The target is a TIR domain-containing protein from Mytilus coruscus.

Target sequence: MRRMYRHYRKLQDETTSYEFDAFVVYSSNDTTLVKDTLVQFLEKDNDFKLCLHQRDFRAGENIVDNIIDAICKSREVVIVITQEYLDSQWGKFEIDMSRMQLHQRNKNMLILIMLEDISYQRMPDSLKHIWQGIICLEIDENLFQLNIIDQNSMFGKRLFESLKT

Starting minibinder sequence: GDEKKKEKILEVLRQVIIILLAIMAFMDDDDDEEKIIENAKELAEKLAEKNGLDSDEDVEEVLEAVLKIRKKKKQ

Backbone model:
Amino acid sequence: MRRMYRHYRKLQDETTSYEFDAFVVYSSNDTTLVKDTLVQFLEKDNDFKLCLHQRDFRAGENIVDNIIDAICKSREVVIVITQEYLDSQWGKFEIDMSRMQLHQRNKNMLILIMLEDISYQRMPDSLKHIWQGIICLEIDENLFQLNIIDQNSMFGKRLFESLKT
Amino acid sequence: GDEKKKEKILEVLRQVIIILLAIMAFMDDDDDEEKIIENAKELAEKLAEKNGLDSDEDVEEVLEAVLKIRKKKKQ
Repeated sequence: MRRMYRHYRKLQDETTSYEFDAFVVYSSNDTTLVKDTLVQFLEKDNDFKLCLHQRDFRAGENIVDNIIDAICKSREVVIVITQEYLDSQWGKFEIDMSRMQLHQRNKNMLILIMLEDISYQRMPDSLKHIWQGIICLEIDENLFQLNIIDQNSMFGKRLFESLKT
Repeated sequence: GDEKKKEKILEVLRQVIIILLAIMAFMDDDDDEEKIIENAKELAEKLAEKNGLDSDEDVEEVLEAVLKIRKKKKQ
């Protein structure tokens, strides 16, 4: 009777539908850096729940299925990218995003963390096309060299605010 | 109608972009372009299905929007 309807509403609580606050995407070459900086700052210092492929992906499953699951279960997507990856992979194919002039961030918001200083002129045209629909944070080179993210730094404050509900 | 379908297609395209950026981060080292494109096709098909775009024509529209550059952009 009314008891079943109340249980249904509890299961549909939008604020609890995400298992993770963020799915953090990074190259295996950056594993130690991401763990020592982003994971330390976001999980240990600030209690965000992170999805990480090396920890949370199921071995033996298709990588695309794991990525879809992670994105669906996460409130935000944080991508850690270097300029070399952008120049290499983005040069192989280019996505025409002219039909997606308006961003549509109803469920997942993309946060791009650049490990290097990337000027706007060097950014691929397709990424420039969607730039206004994404938050882009550049890690401070001094923090990067110290392997820490300071809560009081501009980068730390911006990163925390980008993930805070 | 057509407005609902267009909205679903745009949502699928947005998700595909996010996941392609993720694929680029994970598969850059040893993967060639063909494998990246095949993963993008599989992704587009799965996301279209999840968003209620299960006709072949709707999936092809998503694939065409995502993949038209695979023929052009070779270094």

All structures and outcomes here are computed predictions, untested by experiment.

The first candidate carries R14I and I69M. Binder R14 hydrogen-bonds to the backbone of target N108, and binder I69 rests on target F93 and I95. Does the pair improve binding, or is it a liability? It is predicted to be a severe liability, so the starting design remains the incumbent. No reliable pose emerges, and we cannot assign blame to either mutation.

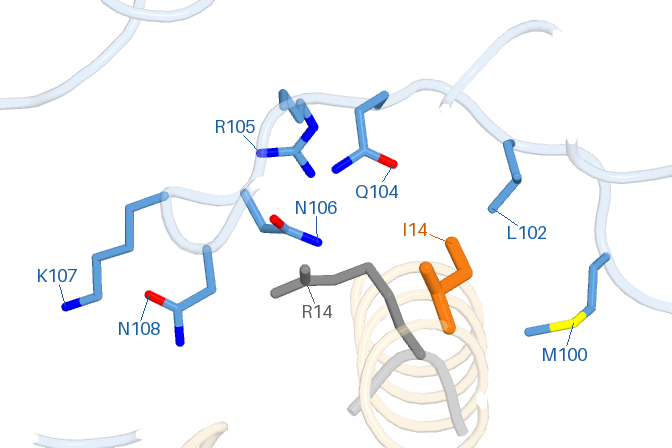
R14I near target R105 and N108, with the old side chain gray, the new one orange and target residues blue. In every panel, a dashed line is a polar contact in that particular model; only those that persist from model to model count as bonds in the text.

Take A25K with I69T. Binder A25 grazes target V25, Y26 and S27, while I69 lies against target F93 and I95. Should we consider this a downgrade? Yes, a predicted downgrade. Its placement is uncertain, though lysine's charge may be awkward beside the target's valine.

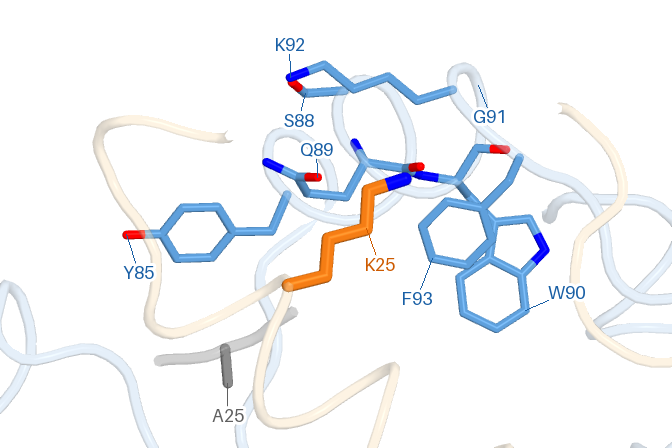
A25K, laid onto the incumbent's pose, with target Y85, Q89 and W90.

Now combine L21E, N39Y, K50L and E61L. Binder L21 contacts target I79 and W90, N39 meets target V64, K50 skims target I68 and C72, and E61 skims target R99. Is this a gain-of-binding candidate? No, it is predicted to lose binding. Without a dependable structure, we can only suspect the cost of burying glutamate among hydrophobic side chains.

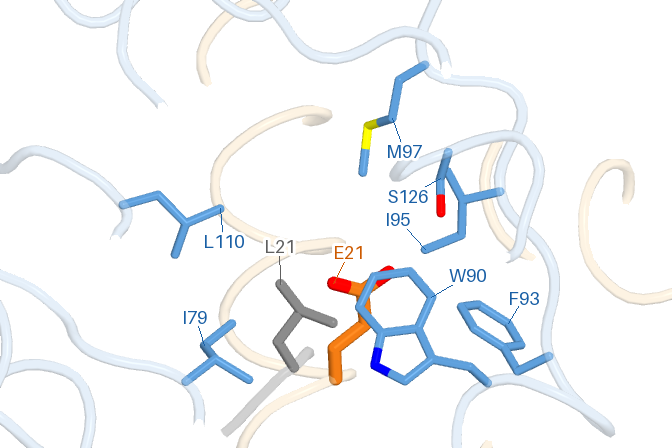
L21E with target I79, W90 and M97.

In L10Q, L20Q and L21A, the first two leucines brush target R99 and I95 respectively, and the third sits against target I79 and W90. Would you expect these mutations to improve or spoil binding? They spoil predicted binding badly, leaving no clear pose. Removing three leucines probably strips too much nonpolar surface from the first helix.

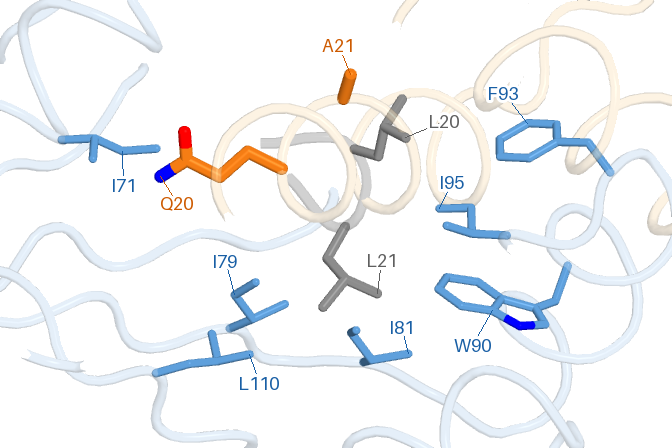
L21A and L20Q, overlaid on the incumbent's pose, with target I79, W90 and I95.

Consider R14L, D29M, N39L and K50F. Binder R14 bonds to target N108, loop residue D29 has no steady partner, N39 touches target V64, and K50 just reaches target I68 and C72. Do four hydrophobic replacements help, or are they a liability? A liability, by prediction. The complex is too uncertain to explain why, but added hydrophobicity is evidently not enough.

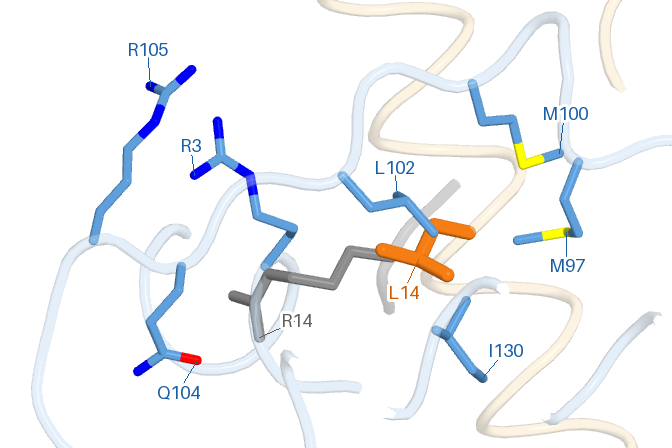
R14L with target M100, L102 and I130.

Another candidate brings L10Q, R14T, D28F and K46M. Binder L10 and D28 lightly touch target R99 and Q89 respectively, R14 bonds to target N108, and K46 lies along target I68 while salt-bridging target D65. Is this a step down from the incumbent? Yes, the prediction is worse. No trustworthy pose results, although the salt bridge, which methionine cannot make, is one plausible loss.

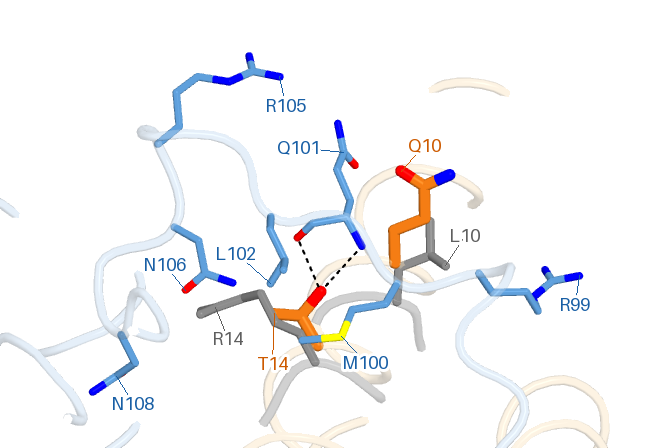
R14T and L10Q with target R99, L102 and N108.

What about I36Q, K68N and K74E? Binder I36 leans on target F93, K68 salt-bridges target D96 near the like-charged target R99, and K74 has no lasting contact. Does this candidate gain binding? No, it loses predicted binding. Its position is unresolved, but giving up both a nonpolar contact and a charge pair could account for that.

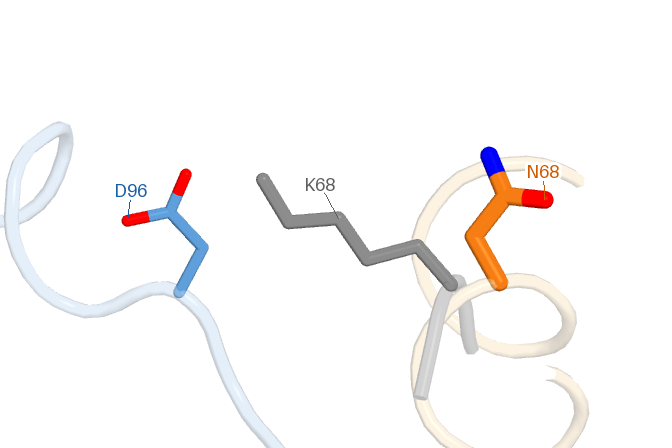
K68N with target D96.

Try A25L, F26I and R70K. Binder A25 skims target V25, Y26 and S27; F26 sits among target F23, V25, H53, F57 and I67; and R70 grazes target F93. Does this set tend to improve or spoil binding? It improves predicted binding, and all three mutations enter the new incumbent. Binder L25 reaches target V25, I81 and Y85, I26 keeps its neighbors except target F57, and K70 makes a backbone-to-backbone hydrogen bond with target E94. Leucine may fill space that alanine leaves empty, though its contribution is not isolated.

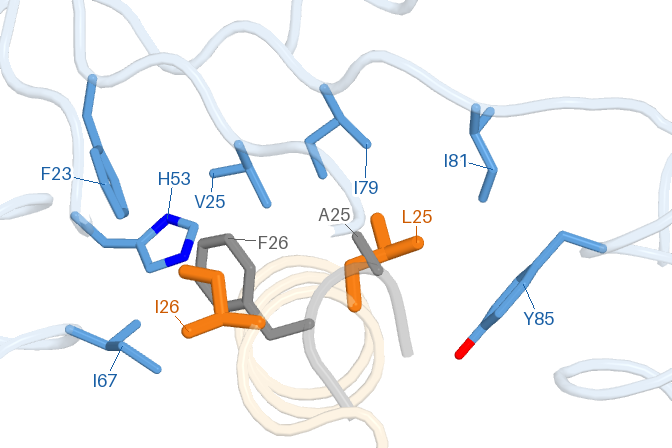
F26I and A25L with target V25, H53, I81 and Y85.

I17E and I19K put charges on the first helix, where binder I17 contacts target W90, M97 and I130, and I19 contacts target I71. Is that an improvement or a liability? It is a predicted improvement, and both mutations carry forward. Binder E17 lies against target M97, R99 and M100 and hydrogen-bonds to the M100 backbone, despite the nearby negative charge of target D96. Binder K19 stretches across target I67, I68 and I71. Perhaps glutamate satisfies the target loop's backbone while lysine's long hydrocarbon stem supplies packing.

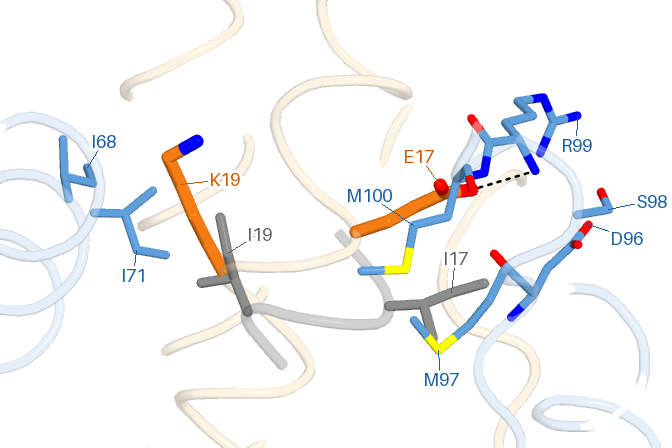
I17E and I19K with target I68, I71, R99 and M100.

Next come L13G, E33Q, K46W and K71S. Binder L13 touches target R99, E33 touches target F93, K46 engages target D65 and I68, and K71 has no regular partner. Should we call this a downgrade? Yes, a large one in the prediction, with no credible docking. Glycine may destabilize the first helix, and tryptophan cannot keep the salt bridge.

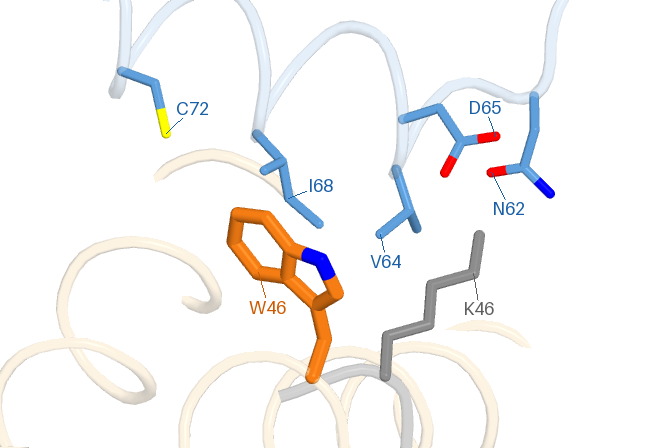
K46W with target V64, D65 and I68.

Suppose we have A22F, L25N and D31E. Binder A22 nestles against target V25 and I67, L25 meets target V25 and Y85, and D31 makes no persistent contact. Is binding gained? No, predicted binding falls sharply. The arrangement is uncertain, but phenylalanine may crowd a tight space while asparagine brings polarity to a hydrophobic patch.

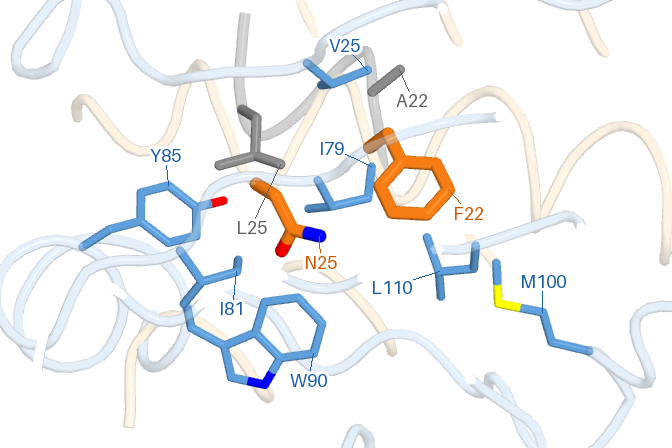
L25N and A22F, superimposed on the incumbent's pose, with target V25, I81 and Y85.

Now weigh L21M, D28E, D29S and E33R. Binder L21 contacts target I79, W90 and M97, and E33 contacts target F93. Binder D28 hydrogen-bonds to target S27 and S28 and touches target Y85 and Q89, while D29 bonds to target S28. Do these mutations improve or spoil binding? They are predicted to spoil it. Binder M21 adds target L127, and R33 gains a salt bridge to target E94 and a bond to the target K92 backbone. However, binder E28 holds only target S28, and S29 lets go. The loop's losses may outweigh the gains elsewhere.

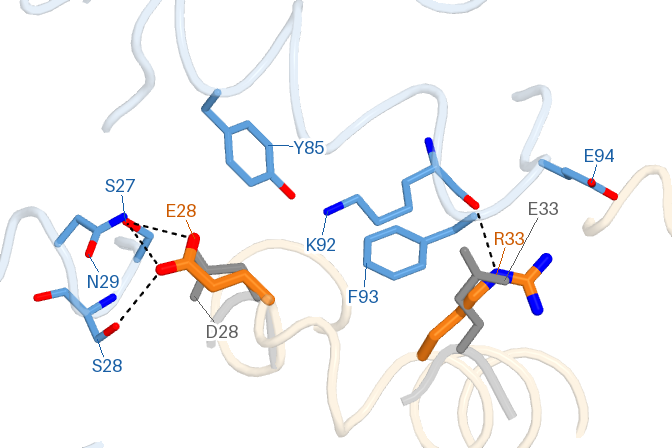
D28E and E33R with target S27, S28, K92 and E94.

Take M24Q, L43I, I69M and K70L. Binder M24 covers target F93 and I95, L43 meets target V64 and I68, I69 touches target F93, and K70 touches target E94. Does the combination help, or is it a liability? It is a major predicted liability, without a settled pose. A polar glutamine on that hydrophobic surface is one suspect among the four.

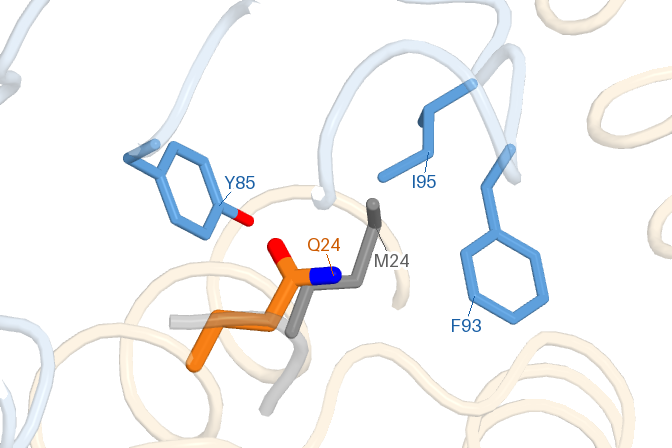
M24Q, placed on the incumbent's pose, with target Y85, F93 and I95.

Here are I9F, R14I, I23L and I69M. Binder I9 has no stable contact, R14 now only grazes target R99, H103 and Q104, I23 touches target I67, and I69 touches target F93. Would you count this as a downgrade? No, it is a predicted upgrade and becomes the incumbent. Binder I14 settles against target L102 and H103, and L23 adds target I63, while F9 stays unengaged and M69 keeps target F93. The added packing may explain the gain. Notice that R14I and I69M fare badly in the starting design, where R14 has a hydrogen bond to lose: their value seems to depend on the surrounding sequence.

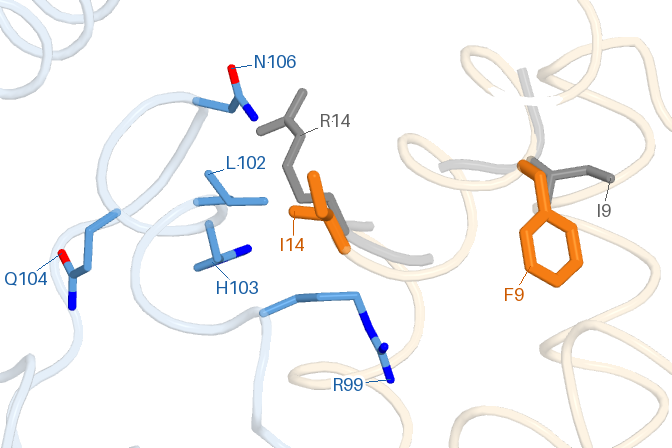
R14I and I9F with target R99, L102 and H103.

Consider E17I, K19T, L25I and K70L. Binder E17 now salt-bridges target R99 and bonds to the backbone of target R99 and M100. Binder K19 spans target I67, I68 and I71, L25 contacts target V25, I81 and Y85, and K70 bonds to target K92 and salt-bridges target E94. Is this a gain-of-binding candidate? No, modelled binding drops. Binder I17 touches target I95 and M100 without those polar bonds, T19 keeps only target I71, I25 trades target I81 for Y26 and S27, and L70 hardly reaches the target. Lost charge pairs and shorter reach probably contribute.

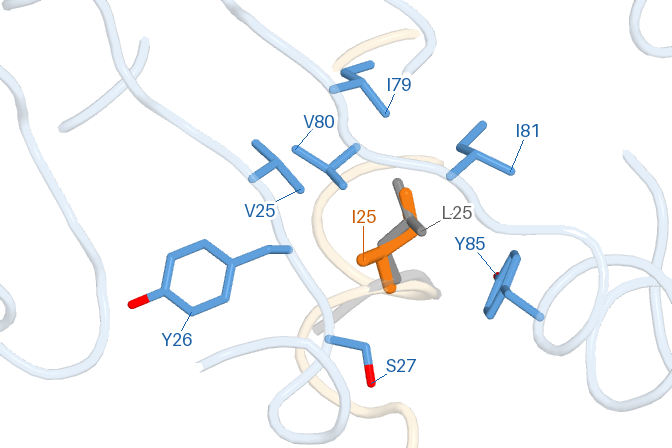
L25I with target V25, Y26, I81 and Y85.

Pair L25N with N39I, where binder L25 lies against target V25, I81 and Y85, and N39 against target V64. Does this tend to improve or spoil binding? It is predicted to spoil it severely. Binder I39 keeps target V64, but N25 exchanges target I81 for Y26. Elsewhere, binder E17 loses packing against target M97 and R99, and L20 against target I95. Since both candidates containing L25N fall far behind, a short polar side chain here is the likelier cause, though it is never tested alone.

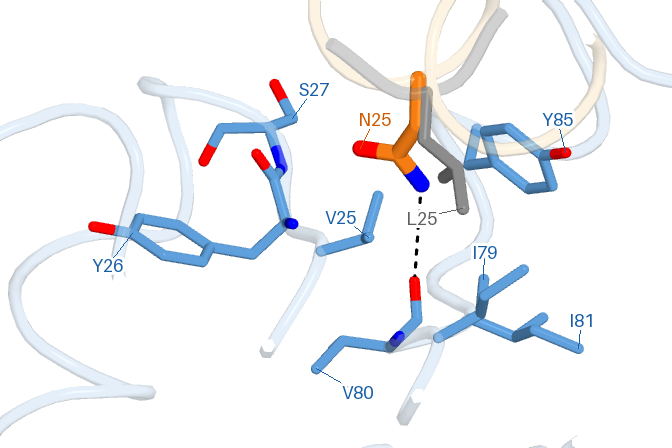
L25N with target V25, Y26, I81 and Y85.

The best design overall therefore carries I9F, R14I, I17E, I19K, I23L, A25L, F26I, I69M and R70K. It has a confidently modelled interface and is predicted to bind far better than the start.

Final sequence: GDEKKKEKFLEVLIQVEIKLLALMLIMDDDDDEEKIIENAKELAEKLAEKNGLDSDEDVEEVLEAVLKMKKKKKQ

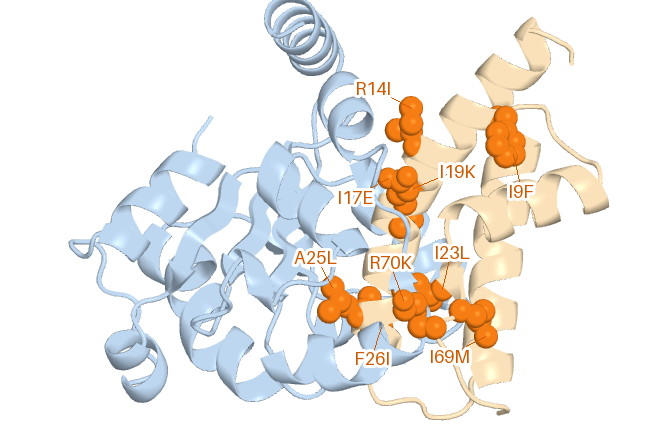
The final complex, with the target pale blue, the binder pale orange and side chains that differ from the start as orange spheres.

So what does this target want? The predictions favor a largely hydrophobic first helix: binder I18 and L21 against target I79, a small A22 beside target V25, L23 and I26 against target I63 and I67, M24 on target F93 and I95, and L25 reaching target I81 and Y85. Isoleucine suits binder position 14, at least in the final context.

Around that core, they favor specific charged residues: binder E17 for the target's R99 loop, a long K19 across target I67, I68 and I71, D28 for hydrogen bonds around target S27, and K46 and K70 opposite target D65 and E94. The binder's second helix adds packing on target V64, I68 and F93, while its short strand pairs with the backbone of target E94.

Because mutations always come in groups, the warnings are inferences. The predictions disfavor polar side chains at binder positions 21, 24 and 25, bulk at 22, glycine at 13, and replacements that give up the loop's hydrogen bonds or the surrounding salt bridges.